Mutating a minibinder against HisH

The target is HisH, the glutamine-hydrolysing subunit of imidazole glycerol phosphate synthase, from an unclassified Thermoproteus.

Target sequence: MKIAILDYTVGNIGSLISALRRAGAEAFISRGEGLGEADAVILPGVGTFSAASRLAAVVKGYAGSKPMLGICLGMQLLFDSSEEGEGQGLSFFPGRVVRIDAERIPHIGWELTSAAGTCGLVDRGYYYYLHSYGVEAGGAPYEAAYIELRRRYVAAVCDEGRGIYGVQFHPERSGRRGLEVLRRFLKLART

Starting 65-residue binder: LDNYPMTPAERKAFNEVMTSVSDFAPAGNLEYDEAFVDRLLKEPRKRFPQSFIDFLIAMIKDFFA

The target site combines strands bearing Trp110, Tyr126 and Tyr128 with a stretch from Arg173 to Arg177. All structures and binding effects here come from computation, not measurement. Mutations are always in the binder, and each trial is compared with the baseline, the best design so far.

Trial 1. The terminal Ala65 only grazes target Arg176. What does p.Ala65Gln do? Prediction: Computed binding holds steady. Glutamine packs against Arg176, but a contact at the chain's end apparently adds little. The baseline stays.

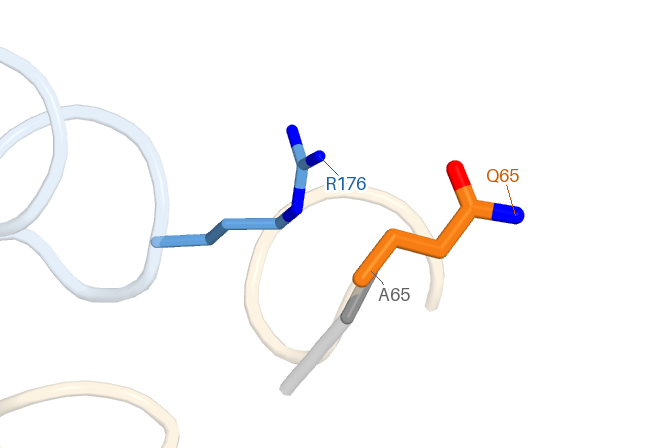
The p.Ala65Gln mutation beside target Arg176, with the old side chain gray, the new one orange and target residues blue. Dashes in these pictures mark polar contacts in a single prediction; the text goes by what most predictions agree on, which may be fewer bonds.

Trial 2. Asp2, in the opening loop, forms a salt bridge with target Arg124 and rests on target Tyr126. How does p.Asp2Asn fare? Prediction: Predicted affinity is essentially unchanged. Asparagine keeps the packing without the salt bridge, suggesting the charge is dispensable. The mutation is not kept.

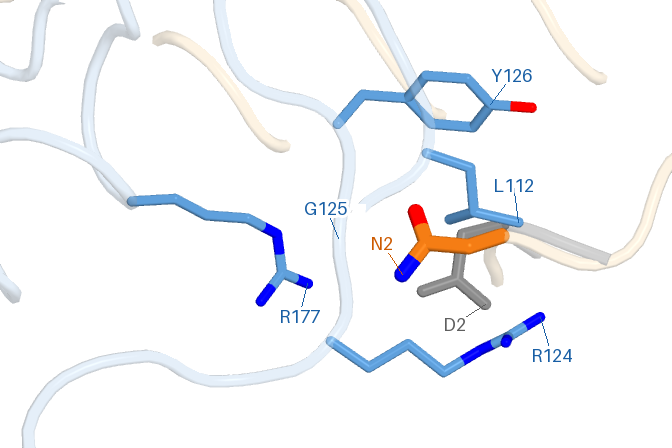
The p.Asp2Asn mutation near target Arg124, Tyr126 and Arg177.

Trial 3. Ala27, in helix 1, brushes target Ser18. What follows from p.Ala27Val? Prediction: The modelled interaction stays about level. Valine finds no lasting contact, so this position seems peripheral. Alanine remains.

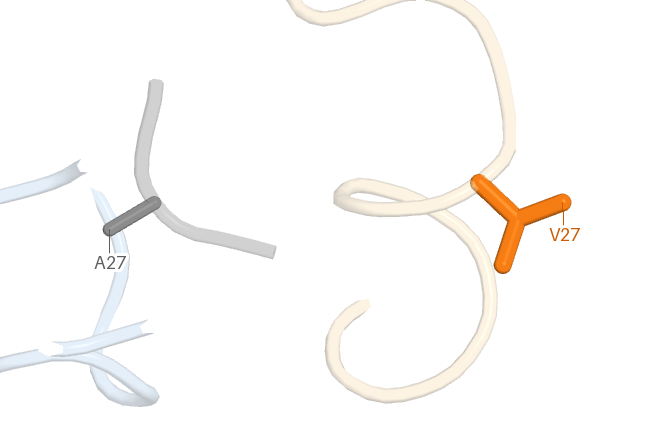
The p.Ala27Val mutation, with the old binder laid onto the new pose.

Trial 4. Met18, in helix 1, lies against target Trp110. What is the effect of p.Met18Ile? Prediction: Computed binding goes down sharply, and methionine stays. Isoleucine still touches Trp110, but binder Asp23 loses its salt bridge to target Arg173. A stiff, β-branched side chain may seat the helix less well than flexible methionine.

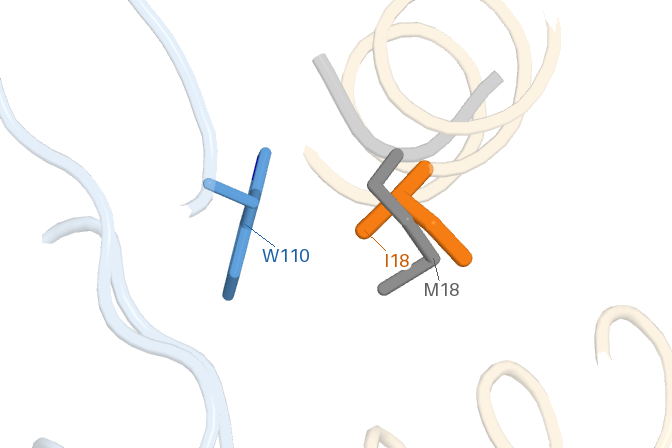
The p.Met18Ile mutation beside target Trp110.

Trial 5. Glu16 (helix 1) and Phe36 (helix 2) have no stable target contacts, while Phe55 (helix 3) skims target Tyr126. What happens with p.Glu16Tyr, p.Phe36Tyr and p.Phe55His together? Prediction: Predicted affinity increases, making this the new baseline. None of the new residues steadily touches the target. Binder Asn15 gains packing on target Gly109, Met18 a backbone hydrogen bond to target Trp110, and Pro26 packing on target Arg173, while Phe14 leaves Trp110. The benefit may be indirect, and no single mutation can be credited.

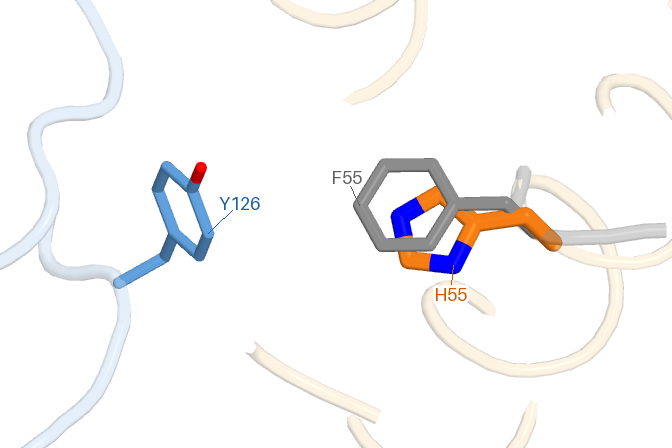
The p.Phe55His mutation near target Tyr126.

Trial 6. In helix 1, Phe14 lies on target Tyr126, and Pro26 touches target Arg173 and bonds backbone to backbone with target Gly175. Loop residue Asn29 meets target Arg22. How do p.Phe14Ile, p.Pro26Lys and p.Asn29Phe fare together? Prediction: The modelled interaction gets much weaker, and no reliable pose emerges. Losing an aromatic ring or placing lysine near arginines could contribute, but the effects cannot be separated. The baseline stands.

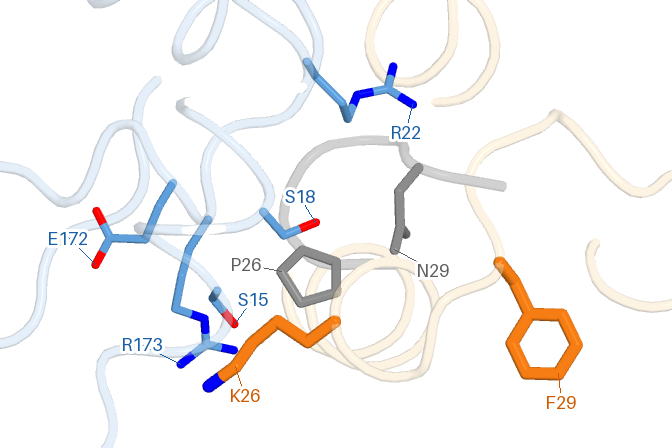
The p.Pro26Lys and p.Asn29Phe mutations laid onto the earlier design's pose, near target Ser15, Arg22 and Arg173.

Trial 7. Phe63, in helix 3, nestles against target Trp110, Ser174 and Gly175, and its backbone bonds to that of target Arg176. What does p.Phe63Tyr do? Prediction: Computed binding hardly moves. Tyrosine preserves these contacts, suggesting room for a hydroxyl, although binder Pro26 and Asp62 lose some of theirs. Phenylalanine is retained.

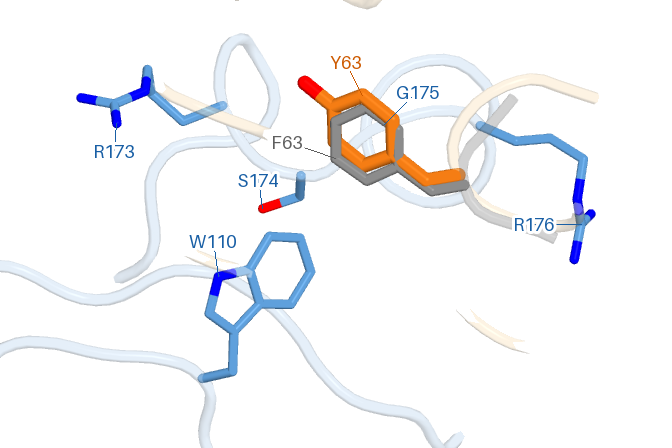
The p.Phe63Tyr mutation among target Trp110, Ser174, Gly175 and Arg176.

Trial 8. Phe14 contacts target Tyr126, Thr19 in the same helix contacts target Tyr128, and Phe63 sits against target Trp110. What comes of combining p.Phe14Asp, p.Thr19Ser and p.Phe63Met? Prediction: The trio is predicted to diminish binding greatly and is discarded. With no dependable pose, the cause is uncertain, though removing two rings and a methyl group plausibly strips away nonpolar packing.

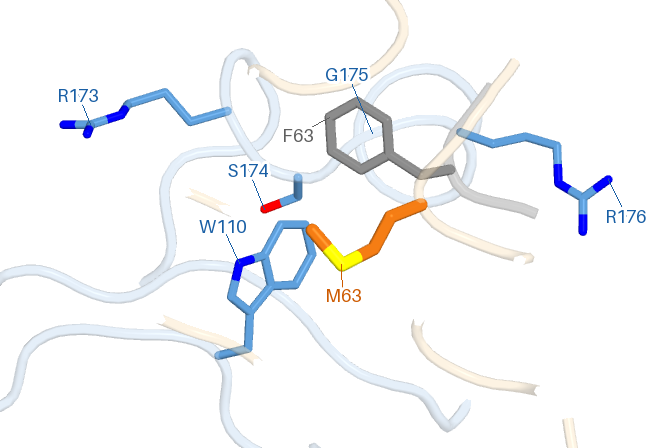
The p.Phe63Met mutation near target Trp110, Ser174 and Gly175.

Trial 9. Phe14 rests on target Tyr126. What does p.Phe14Gln do alone? Prediction: Predicted affinity decreases steeply, so phenylalanine stays. Glutamine hydrogen-bonds to the backbone of target Trp110 instead, binder Arg11 loses its bond there, and the opening loop changes partners. A polar bond seems a poor replacement for aromatic packing.

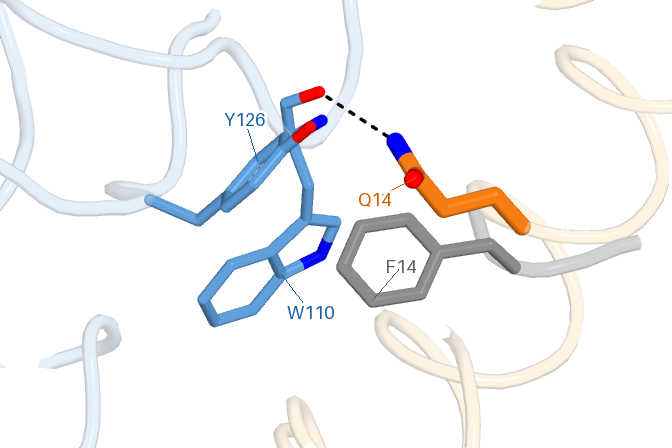
The p.Phe14Gln mutation beside target Trp110 and Tyr126.

Trial 10. In this baseline, Asp2 touches target Tyr126 and pairs with target Arg177, Ala27 touches target Ala19, and Asp62 in helix 3 forms salt bridges with target Arg176 and Arg177. How do p.Asp2Leu, p.Ala27Leu and p.Asp62Tyr fare together? Prediction: Computed binding goes down a long way, and the set is dropped. Leu2 packs along target residues 124 to 126, Leu27 has no stable partner, and Tyr62 lies against both arginines. Losing the salt bridges is a plausible, though unisolated, cause.

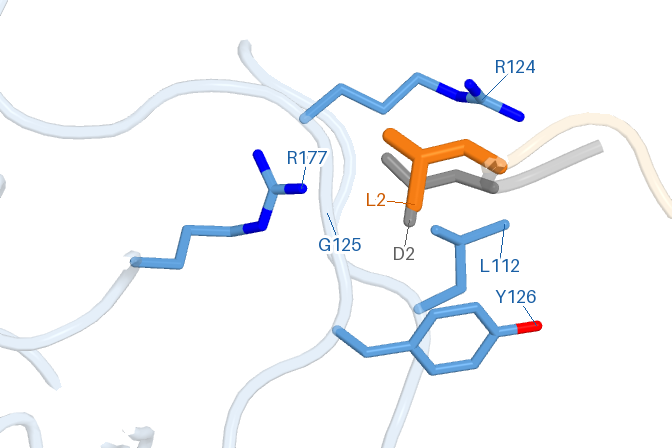
The p.Asp2Leu mutation near target Arg124, Gly125, Tyr126 and Arg177.

Trial 11. Arg11, in helix 1, forms a salt bridge with target Glu111 and a hydrogen bond to the backbone of target Trp110. What follows from p.Arg11Lys? Prediction: The modelled interaction is about as strong as before. Lysine keeps only the salt bridge, while binder Phe14 regains Trp110, perhaps compensating. The baseline is unchanged.

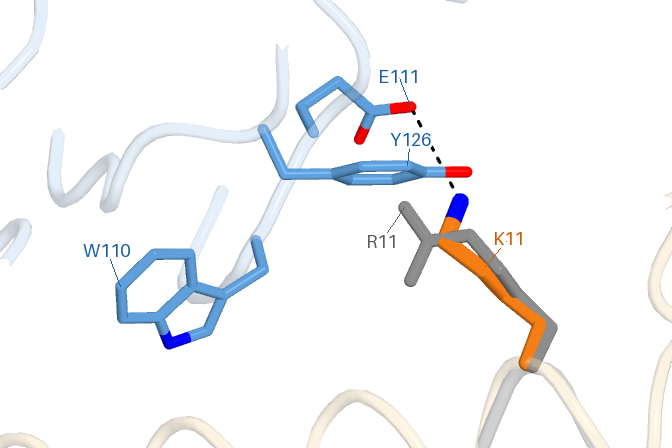
The p.Arg11Lys mutation near target Trp110 and Glu111.

Trial 12. The backbone of loop residue Gly28 hydrogen-bonds to target Arg22. What is the effect of p.Gly28Ala? Prediction: Predicted affinity stays much the same. That bond disappears, as do contacts from binder Pro26 and Ala27, so this edge seems to contribute little. Glycine remains.

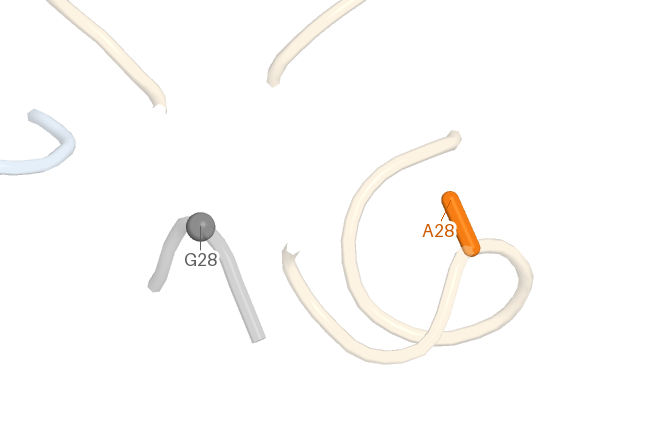
The p.Gly28Ala mutation, with the old binder laid onto the new pose.

Trial 13. Arg11 engages target Glu111 and the backbone of target Trp110. What does p.Arg11Ile do? Prediction: Computed binding shows no clear change, and arginine is kept. Isoleucine makes neither bond, and binder Asn15 shifts its packing from target Gly109 to Trp110. Even the positive charge appears optional, perhaps because water competes for such pairings.

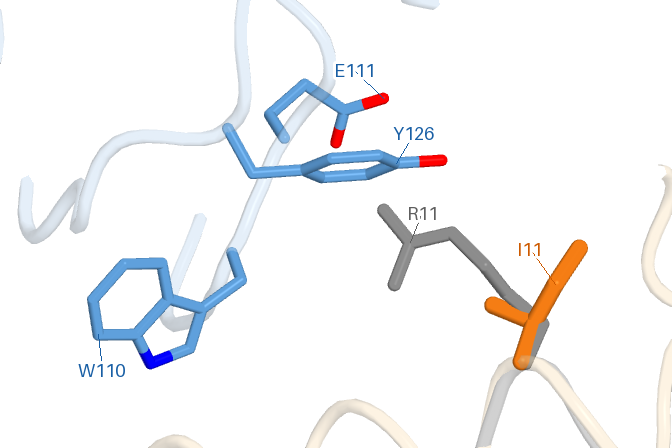
The p.Arg11Ile mutation near target Trp110 and Glu111.

Trial 14. Loop residue Asn3 hydrogen-bonds to target Arg124. Ser22 (helix 1) touches target Trp110 and bonds to the backbone of target Arg173, and Met59 (helix 3) lies on target Tyr126. What happens with p.Asn3Gln, p.Ser22Asn and p.Met59Ile? Prediction: The modelled interaction gets far weaker, so none is kept. Gln3 loses the hydrogen bond, while Asn22 and Ile59 retain their partners. Binder Asp2, Asn15 and Met18 each lose a contact, hinting at a poorer fit that cannot be traced to one mutation.

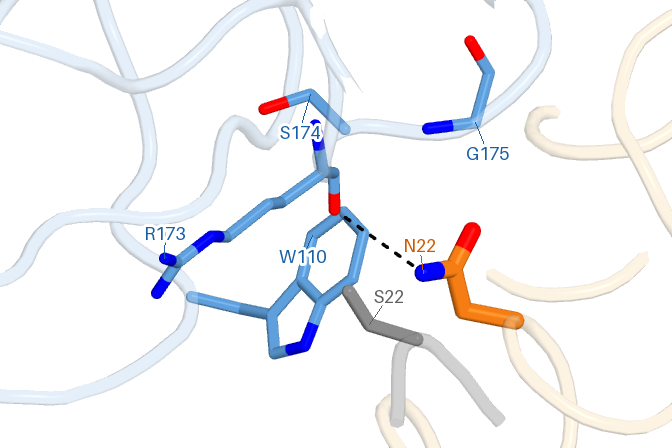
The p.Ser22Asn mutation near target Trp110 and Arg173.

Trial 15. Pro26, late in helix 1, packs against target Arg173 and shares a backbone hydrogen bond with target Gly175. How does p.Pro26Asn fare? Prediction: The mutation is predicted to boost binding and joins the baseline. Asparagine keeps the Arg173 contact and hydrogen-bonds to target Ser15 in place of Gly175, though binder Ala27, Gly28 and Asp62 each lose a contact. Its amide probably suits this polar patch, and removing proline may also ease the helix.

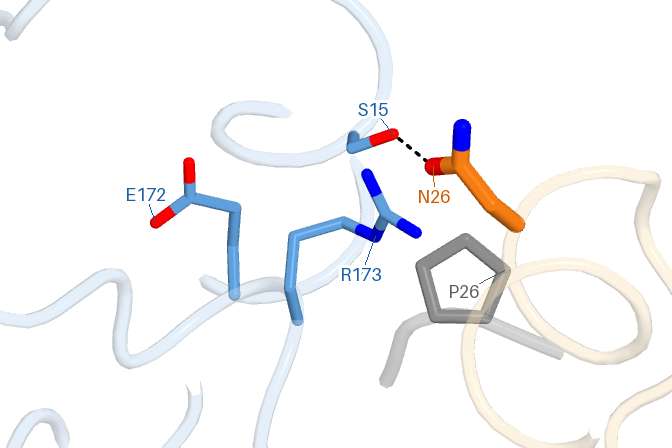
The p.Pro26Asn mutation near target Ser15, Glu172 and Arg173.

Trial 16. Asn15, in helix 1, touches target Gly109 and bonds to the backbone of target Trp110. Loop residue Leu30 meets target Arg22, and Phe63 lies against target Trp110, Ser174 and Gly175. What comes of p.Asn15Phe, p.Leu30Tyr and p.Phe63Asp together? Prediction: Predicted affinity decreases drastically, with no trustworthy pose, and the baseline stands. Removing a hydrogen-bonding amide or burying a charge could each be costly, but neither is tested alone.

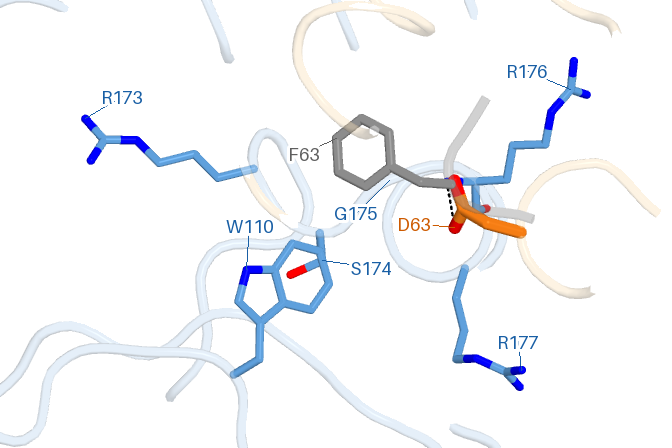
The p.Phe63Asp mutation near target Trp110, Gly175 and Arg176.

The best design carries p.Glu16Tyr, p.Pro26Asn, p.Phe36Tyr and p.Phe55His. Its predicted binding is far stronger than the starting binder's, with a confidently modelled interface.

Final sequence: LDNYPMTPAERKAFNYVMTSVSDFANAGNLEYDEAYVDRLLKEPRKRFPQSFIDHLIAMIKDFFA

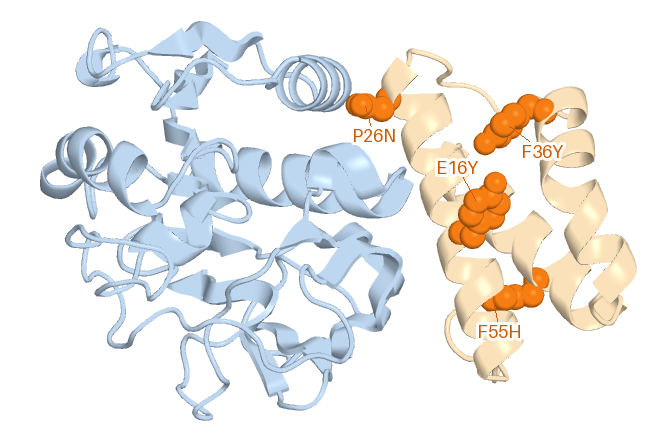
The final complex, with the target pale blue, the binder pale orange and side chains that differ from the start as orange spheres.

The predictions favor nonpolar packing on the target's aromatic residues: binder Phe14 and Met59 on Tyr126, flexible Met18 and an aromatic residue at 63 on Trp110, and Thr19 on Tyr128. Around this core they favor asparagine at binder position 26, reaching target Ser15. They also retain binder Asn15 and Ser22 for hydrogen bonds to the target backbone, and Asp23 and Asp62 for salt bridges to target Arg173, Arg176 and Arg177, although these four are never mutated alone. Binder positions 2, 11, 27, 28 and 65 tolerate the single mutations tried. The clearest things to avoid are glutamine at 14 and isoleucine at 18, with more tentative warnings against losing the ring at 63 or the charge at 62.